Interviewer: The target is the putative HTH-type transcriptional regulator YybR from Methanobrevibacter.

Target sequence: MNNDKKAGKCPMELAMELISRKWVIQILRDMFFRKKRFNEFKDGKSNLSNKVLSNCLKEMEENGLISRNSDENNQSIDYTLTDKGKKLNKVIYELAMFTLTTDLGNDFYDDETKIELENIFKNTLINNY

Starting nanobody, numbered sequentially along the chain: AVQLQASGGGFVQPGGSLRLSCAASGFTFRLYDAGWFRQAPGKEREFVSYISAFSGTTYYEDSVKGRFTISRDNSKNTVYLQMNSLRAEDTATYYCAAVPMFTGSRDEENFDYWGQGTQVTVSS

In silico complex, binder last:
Amino acid sequence: MNNDKKAGKCPMELAMELISRKWVIQILRDMFFRKKRFNEFKDGKSNLSNKVLSNCLKEMEENGLISRNSDENNQSIDYTLTDKGKKLNKVIYELAMFTLTTDLGNDFYDDETKIELENIFKNTLINNY
Amino acid sequence: AVQLQASGGGFVQPGGSLRLSCAASGFTFRLYDAGWFRQAPGKEREFVSYISAFSGTTYYEDSVKGRFTISRDNSKNTVYLQMNSLRAEDTATYYCAAVPMFTGSRDEENFDYWGQGTQVTVSS
């Protein structure tokens, strides 16, 4: 058994190798929120070029987080979460909760807004998964 | 209770203008993307326009680009559709709809909340 491959490596470091690239977490969020088409991932990301997005999706596919699906005639392409990618649902949820439960969100959201955002993220990321 | 109340429809001559309004209640409107769909008699409901709550980015079906403008006023919980240069083929019932922000899909099955519709009739 080759113990050197596994020895001393923190589980966080293994996860970060998959998700630390810019845009990966935001694209995962978008897929949990039902986006699936290339152009849909660009909404709200003005600094995200087509080349960067294409490379990001390719890397996410190679890492087993998403699947690229085309129809029989290759006329449309969907990107969807794999079973592995879906296991990151709680990571996305807790990032949103960090903002909503600390002073980071206090300048942006009143109490009513925080409650509704908590419900939106819970329903999308927890109750549906 | 969640409600979307569409209004502003009516009869208008070709080339005319109408402004549709959709007032939202029962949810935090500024956290929801909003859109307009339309359905002519005997036809499937089709996408017209969409405005993102997150980015403010707007999207339009090709046949209405340059003629229709979607906008929103979060202080009034209202989304608007300004329709200019109206044509007979724009005759339909217009429905507003809402979905939680970050949902960029324009497929009608992804929208959670729907208004009752308002009739637009364009004829000479």
């Amino acid at each position: 058994m080759n113990n050197d491959k596994k020895a001393g490596k923190c589980p966080m470091e293994l996860a970060m190798e998959l998700i630390s690239r810019k845009w990966v977490i935001q694209i995962l969020r978008d897929m949990f929120f039902r986006k699936k088409r290339f152009n849909e991932f660009k909404d709200g990301k003005s600094n995200l070029s087509n080349k960067v997005l294409s490379n990001c999706l390719k890397e996410m596919e190679e890492n087993g987080l998403i699947s690229r699906n085309s129809d029989e005639n290759n006329q449309s392409i969907d990107y969807t979460l794999t079973d592995k990618g879906k296991k990151l649902n709680k990571v996305i949820y807790e990032l949103a909760m960090f903002t909503l439960t600390t002073d980071l969100g206090n300048d942006f959201y009143d109490d009513e807004t925080k409650i509704e955002l908590e419900n939106i993220f819970k329903n999308t990321l927890i109750n549906n998964y | 209770a969640v409600q979307l109340q569409a209004s502003g429809g009516g009869f208008v001559q070709p080339g005319g203008s109408l402004r549709l309004s959709c007032a939202a209640s029962g949810f935090t409107f500024r956290l929801y993307d909003a859109g307009w769909f339309r359905q002519a008699p005997g036809k499937e409901r089709e996408f017209v326009s969409y405005i993102s709550a997150f980015s403010g980015t707007t999207y339009y079906e090709d046949s209405v680009k340059g003629r229709f403008t979607i906008s929103r006023d979060n202080s009034k919980n209202t989304v608007y559709l300004q329709m200019n240069s109206l044509r007979a083929e724009d005759t339909a019932t217009y429905y507003c709809a809402a979905v939680p922000m970050f949902t960029g899909s324009r497929d009608e099955e992804n929208f959670d909340y729907w208004g009752q519709g308002t009739q637009v009739t364009v004829s000479s």

Designer: All structures and outcomes here come from comparing computed predictions, not from measurements.

Interviewer: The first trial pairs R30Q with F102I. What happens?

Designer: The binder's Arg30 hydrogen-bonds to target Thr113, and its Phe102, in CDR3, rests against target Arg29, Phe33 and Phe121. The pair gives a predicted loss, so the starting design remains the parent sequence. The variant cannot be placed reliably on the target, and neither substitution can be blamed alone.

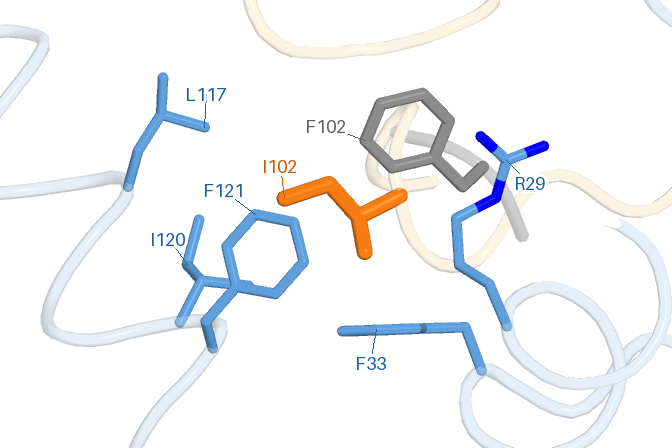
F102I is shown with the old side chain gray, the new one orange, and target residues including Arg29, Phe33 and Phe121 blue. In every panel, a dashed line is a polar contact in that particular model; a bond that most other predictions lack is treated as absent in the text.

Interviewer: What about T28Y, in CDR1?

Designer: Thr28 only grazes the target helix bearing Glu112, Thr113 and Glu116. The prediction is essentially unchanged, and threonine stays. Tyrosine lies against all three and hydrogen-bonds to Thr113, but binder Tyr32 loses its bond to Glu116, which may cancel the benefit.

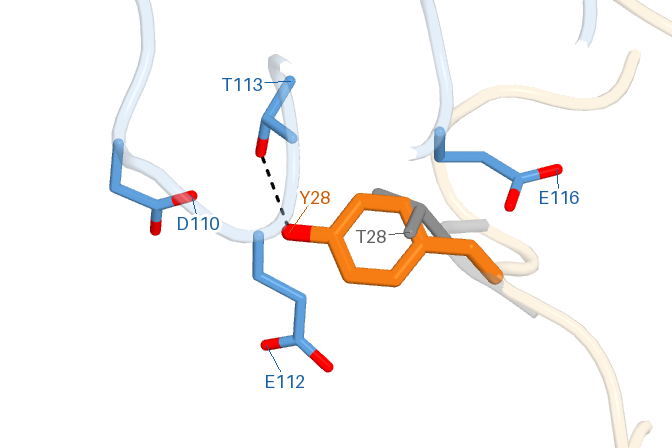
T28Y is shown beside target Asp110, Glu112, Thr113 and Glu116.

Interviewer: How does P100W fare?

Designer: Pro100, in CDR3, sits against target Ile120. Replacing it brings a predicted loss, so proline stays. No dependable binding arrangement emerges; perhaps tryptophan is too bulky, or the loop needs proline's rigidity.

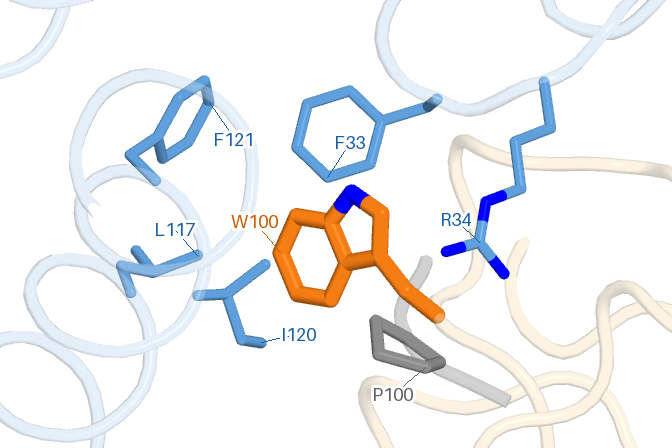
P100W appears with target Phe33, Arg34, Leu117, Ile120 and Phe121.

Interviewer: And T28I?

Designer: Again the starting point is threonine's faint contact with target Glu112, Thr113 and Glu116. This is a predicted gain, and it enters the parent sequence. Isoleucine nestles against all three, while its backbone hydrogen-bonds to Glu116. Even polar side chains have nonpolar carbon segments, and isoleucine probably covers these well.

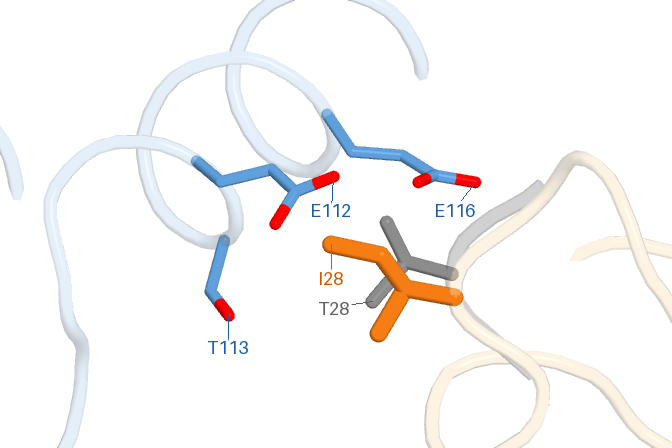
T28I is drawn with target Glu112, Thr113 and Glu116.

Interviewer: What does I28R do?

Designer: It replaces the isoleucine making those contacts, and the result is a predicted loss, so Ile28 remains. Arginine forms salt bridges with target Asp110 and Glu112, hydrogen-bonds to Thr113 and keeps the backbone bond. Those contacts don't explain the loss, though exposed salt bridges may not repay the cost of displacing water and immobilizing a long side chain.

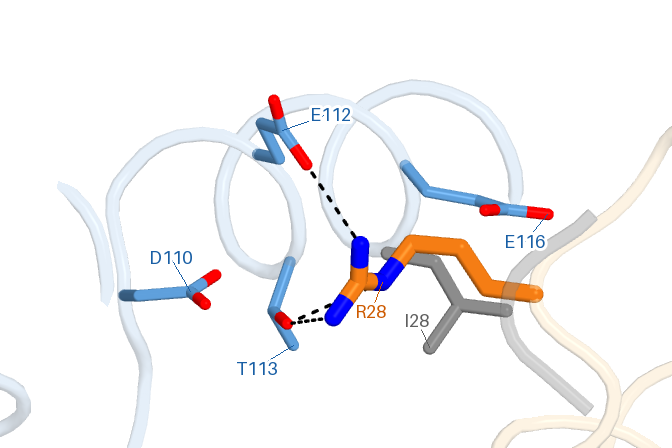
I28R appears beside target Asp110, Glu112, Thr113 and Glu116.

Interviewer: What comes of R30S together with F102Y?

Designer: In the parent sequence, Arg30 bonds to target Thr113, and Phe102 leans on target Arg29 and Phe33. A predicted gain follows, and both substitutions are kept. Ser30 makes no lasting contact, while Tyr102 preserves the ring's packing. Binder Met101 now meets target Leu117 and Phe121, and binder Thr103 meets Phe33. CDR3 may be seated better, but the credit cannot be divided between the two.

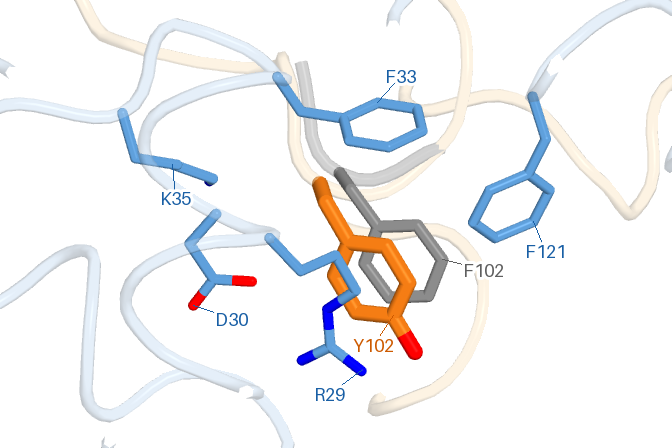
F102Y is shown among target Arg29, Asp30, Phe33, Lys35 and Phe121.

Interviewer: How about S52Y with T57N, in CDR2?

Designer: Ser52 and Thr57 both hydrogen-bond to Asp43, in a target loop. The predicted loss is large, and the pair is discarded. Asn57 maintains its bond, but Tyr52 merely presses against Asp43, and binder Met101 loses target Leu117 and Phe121. A big ring replacing a small donor may shift the binder, although this trial doesn't separate the substitutions.

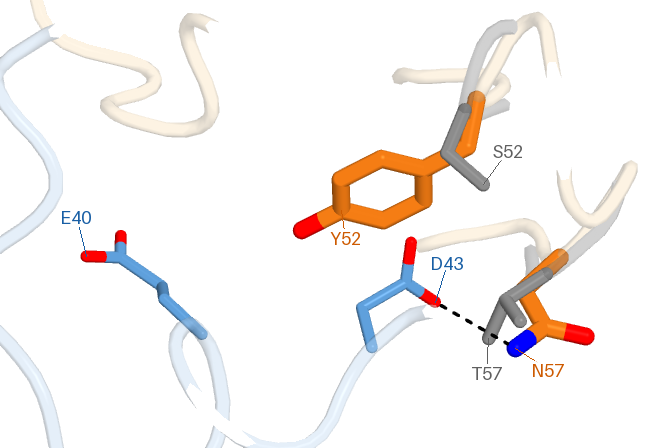
S52Y and T57N are drawn with target Glu40 and Asp43.

Interviewer: What happens with Y102E?

Designer: Tyr102 lies against target Arg29 and Phe33. Glutamate produces a large predicted loss, so tyrosine stays. The new side chain only brushes target Lys35, and hydrogen bonds from binder Ser52, Gly104 and Asn110 disappear. A charged group is probably a poor replacement for a flat ring on this surface.

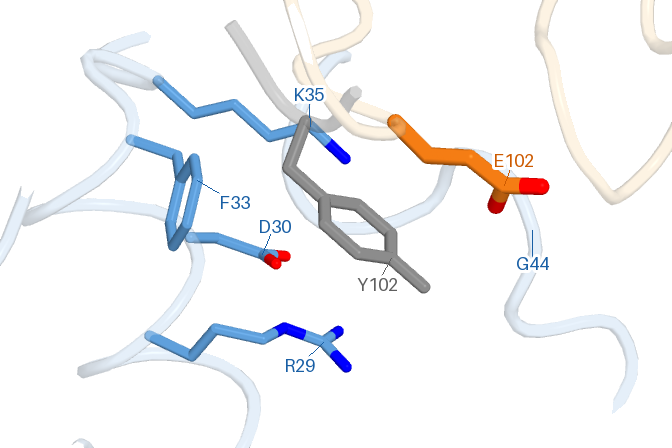
Y102E appears with target Arg29, Asp30, Phe33, Lys35 and Gly44.

Interviewer: And I28A?

Designer: Ile28 covers target Glu112, Thr113 and Glu116. Shortening it causes a large predicted loss, leaving the parent sequence as it is. Alanine reaches only Glu116 and lacks the backbone bond, suggesting that a methyl group is too small to hold CDR1 against the helix.

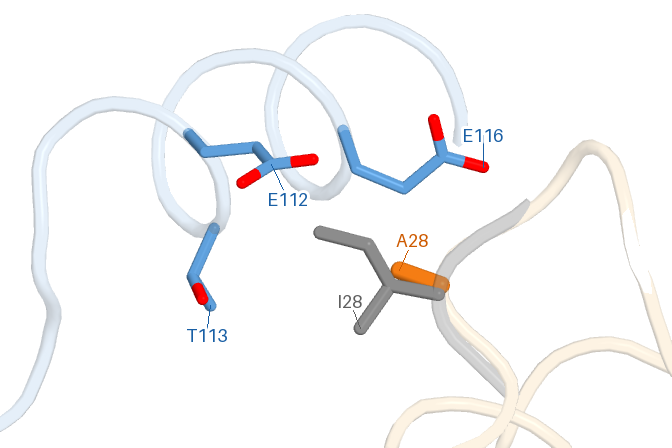
I28A is shown beside target Glu112, Thr113 and Glu116.

Interviewer: Where does Y102D lead?

Designer: It removes the ring resting on target Arg29 and Phe33. That is a predicted loss, and it is not kept. Aspartate sits near target Asp30 and Asp43, so repulsion between negative charges likely compounds the missing packing.

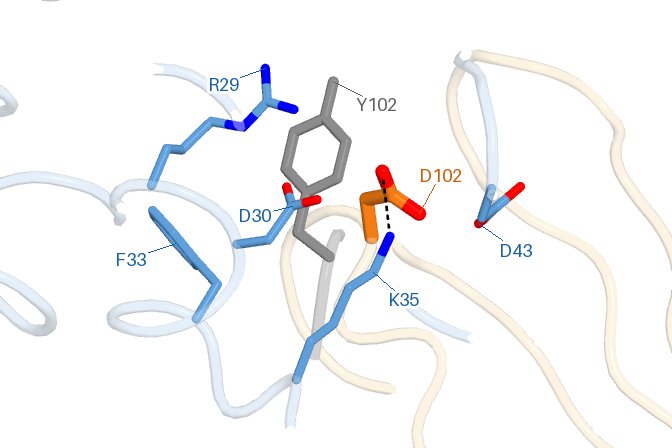
Y102D is drawn among target Arg29, Asp30, Phe33, Lys35 and Asp43.

Interviewer: What about combining I28V and M101P?

Designer: Ile28 touches target Glu112, Thr113 and Glu116, while Met101 spans the hydrophobic patch of target Leu117, Ile120 and Phe121. The combination yields a predicted loss and is dropped. Valine no longer reaches Thr113, the new proline retains only Ile120, and binder Pro100 loses its contact there. Reduced nonpolar coverage at either position could be responsible.

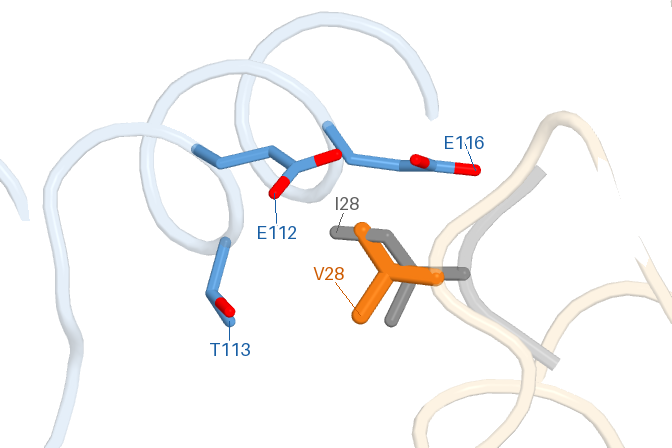
I28V appears with target Glu112, Thr113 and Glu116.

Interviewer: How does R106S turn out?

Designer: Arg106, in CDR3, has only a glancing contact with target Glu40. Serine gives a predicted gain and joins the parent sequence. It just skims target Arg37, but binder Ser105 gains a hydrogen bond to Glu40, and binder Asp107 a salt bridge to Arg37. Removing a long, positive side chain near Arg37 may let these neighbors approach, outweighing contacts lost by binder Thr103 and Asn110.

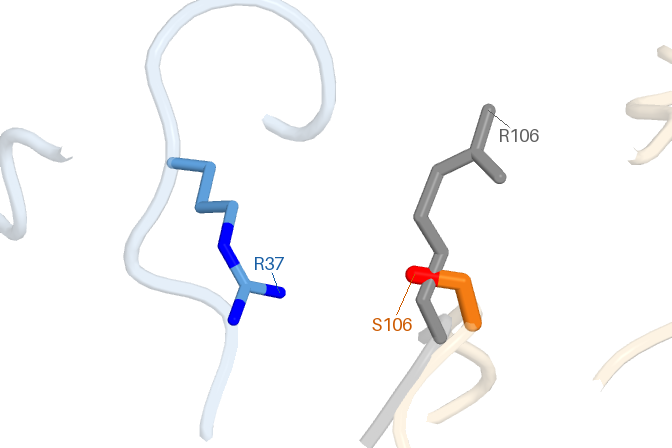
R106S is shown with target Arg37.

Interviewer: What does T57N do by itself?

Designer: Thr57 hydrogen-bonds to target Asp43. The outcome is a predicted gain, so Asn57 is carried forward. It bonds to the same residue, so the contacts don't explain the difference, though the amide may offer better geometry. This points to S52Y as the likely problem in the earlier pair, bearing in mind that the parent sequence now differs.

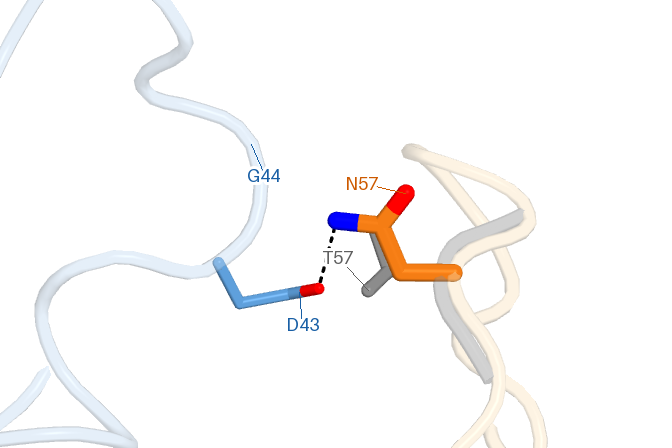
T57N is drawn beside target Asp43 and Gly44.

Interviewer: And Y102D on this parent sequence?

Designer: Tyr102 still rests on target Arg29 and Phe33. This time the predicted loss is large, and tyrosine is retained. Asp102 makes a backbone hydrogen bond to target Lys35, but again lies near target Asp30 and Asp43. That bond apparently cannot offset the repulsion and the absent ring.

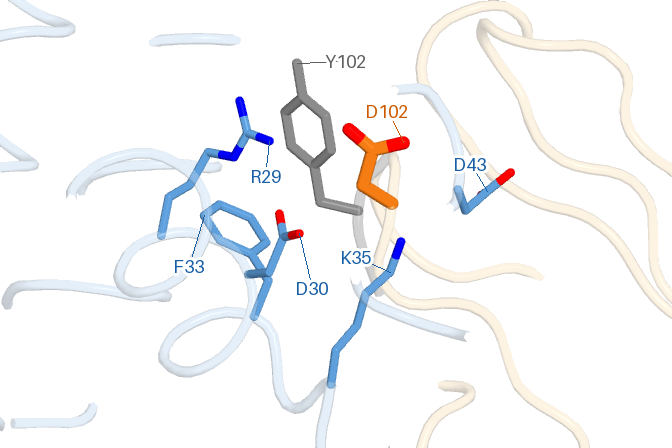
Y102D appears alongside target Arg29, Asp30, Phe33, Lys35 and Asp43.

Interviewer: What is the effect of T103W?

Designer: Thr103 hydrogen-bonds to the backbone of target Phe33 and touches target Arg34. A large predicted loss rules the substitution out. Tryptophan contacts both and bonds to target Thr124, but gives up the bond to Phe33. Binder Tyr32 and Met101 also lose their packing with target Ile120, and binder Tyr59 with target Asp43, so the added bulk may disturb the wider fit.

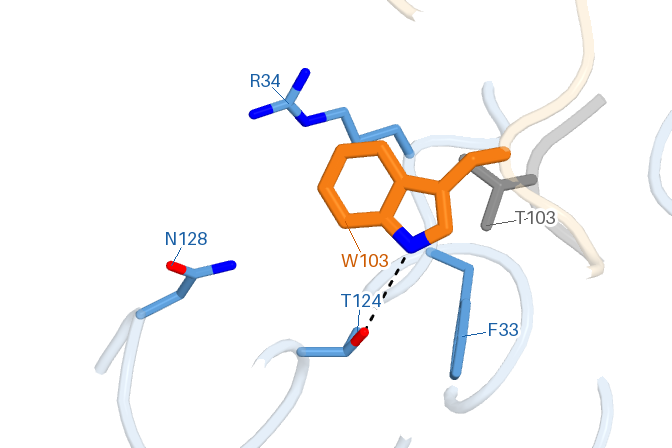
T103W is shown with target Phe33, Arg34, Thr124 and Asn128.

Interviewer: How about A34M?

Designer: The binder's Ala34, in CDR1, has no consistent contact with the target. There is no appreciable predicted change, and alanine stays. Methionine doesn't engage the target either, which probably explains it.

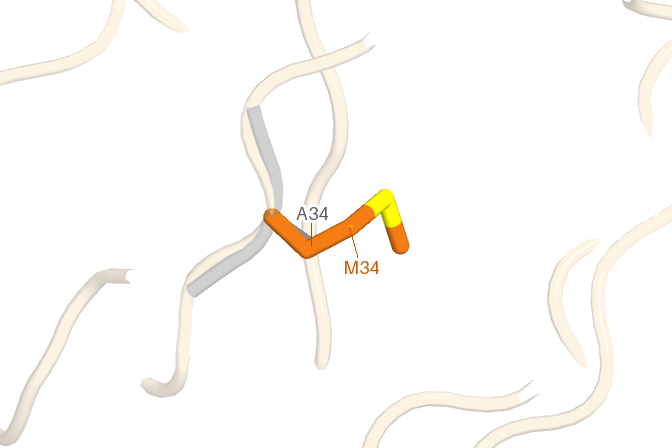
A34M is shown with no target residue near enough to draw.

Interviewer: Which design comes out best overall?

Designer: The one carrying T28I, R30S, T57N, F102Y and R106S, a large predicted gain over the start, with a confidently modelled interface.

Its sequence is: AVQLQASGGGFVQPGGSLRLSCAASGFIFSLYDAGWFRQAPGKEREFVSYISAFSGNTYYEDSVKGRFTISRDNSKNTVYLQMNSLRAEDTATYYCAAVPMYTGSSDEENFDYWGQGTQVTVSS

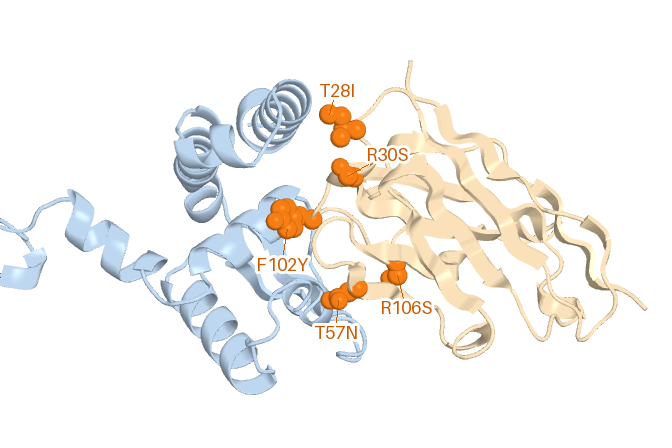
The whole final complex is shown with the target pale blue, the binder pale orange, and side chains that differ from the start as orange spheres.

Interviewer: So what does this target want from a binder?

Designer: Along the target helix from Glu112 to Phe121, the predictions favor nonpolar coverage by binder Ile28, Leu31, Pro100 and Met101, with Tyr32 bonding to target Glu116. Position 28 does best with a medium-sized hydrophobic side chain. Around target Asp43, they favor hydrogen-bond donors: binder Ser52, Ser55, Asn57 and Tyr59.

In CDR3, they favor an aromatic ring at 102 against target Arg29 and Phe33, a compact donor at 103, and a small residue at 106. Polar partners complete the modelled interface, with binder Ser105 meeting target Glu40, binder Asp107 meeting target Lys36 and Arg37, and binder Asn110 and Asp112 meeting target Arg34.

The predictions disfavor acids at binder position 102, alanine or arginine at 28, tryptophan at 100 or 103, and probably a bulky ring at 52, even where a substitution brings new contacts of its own.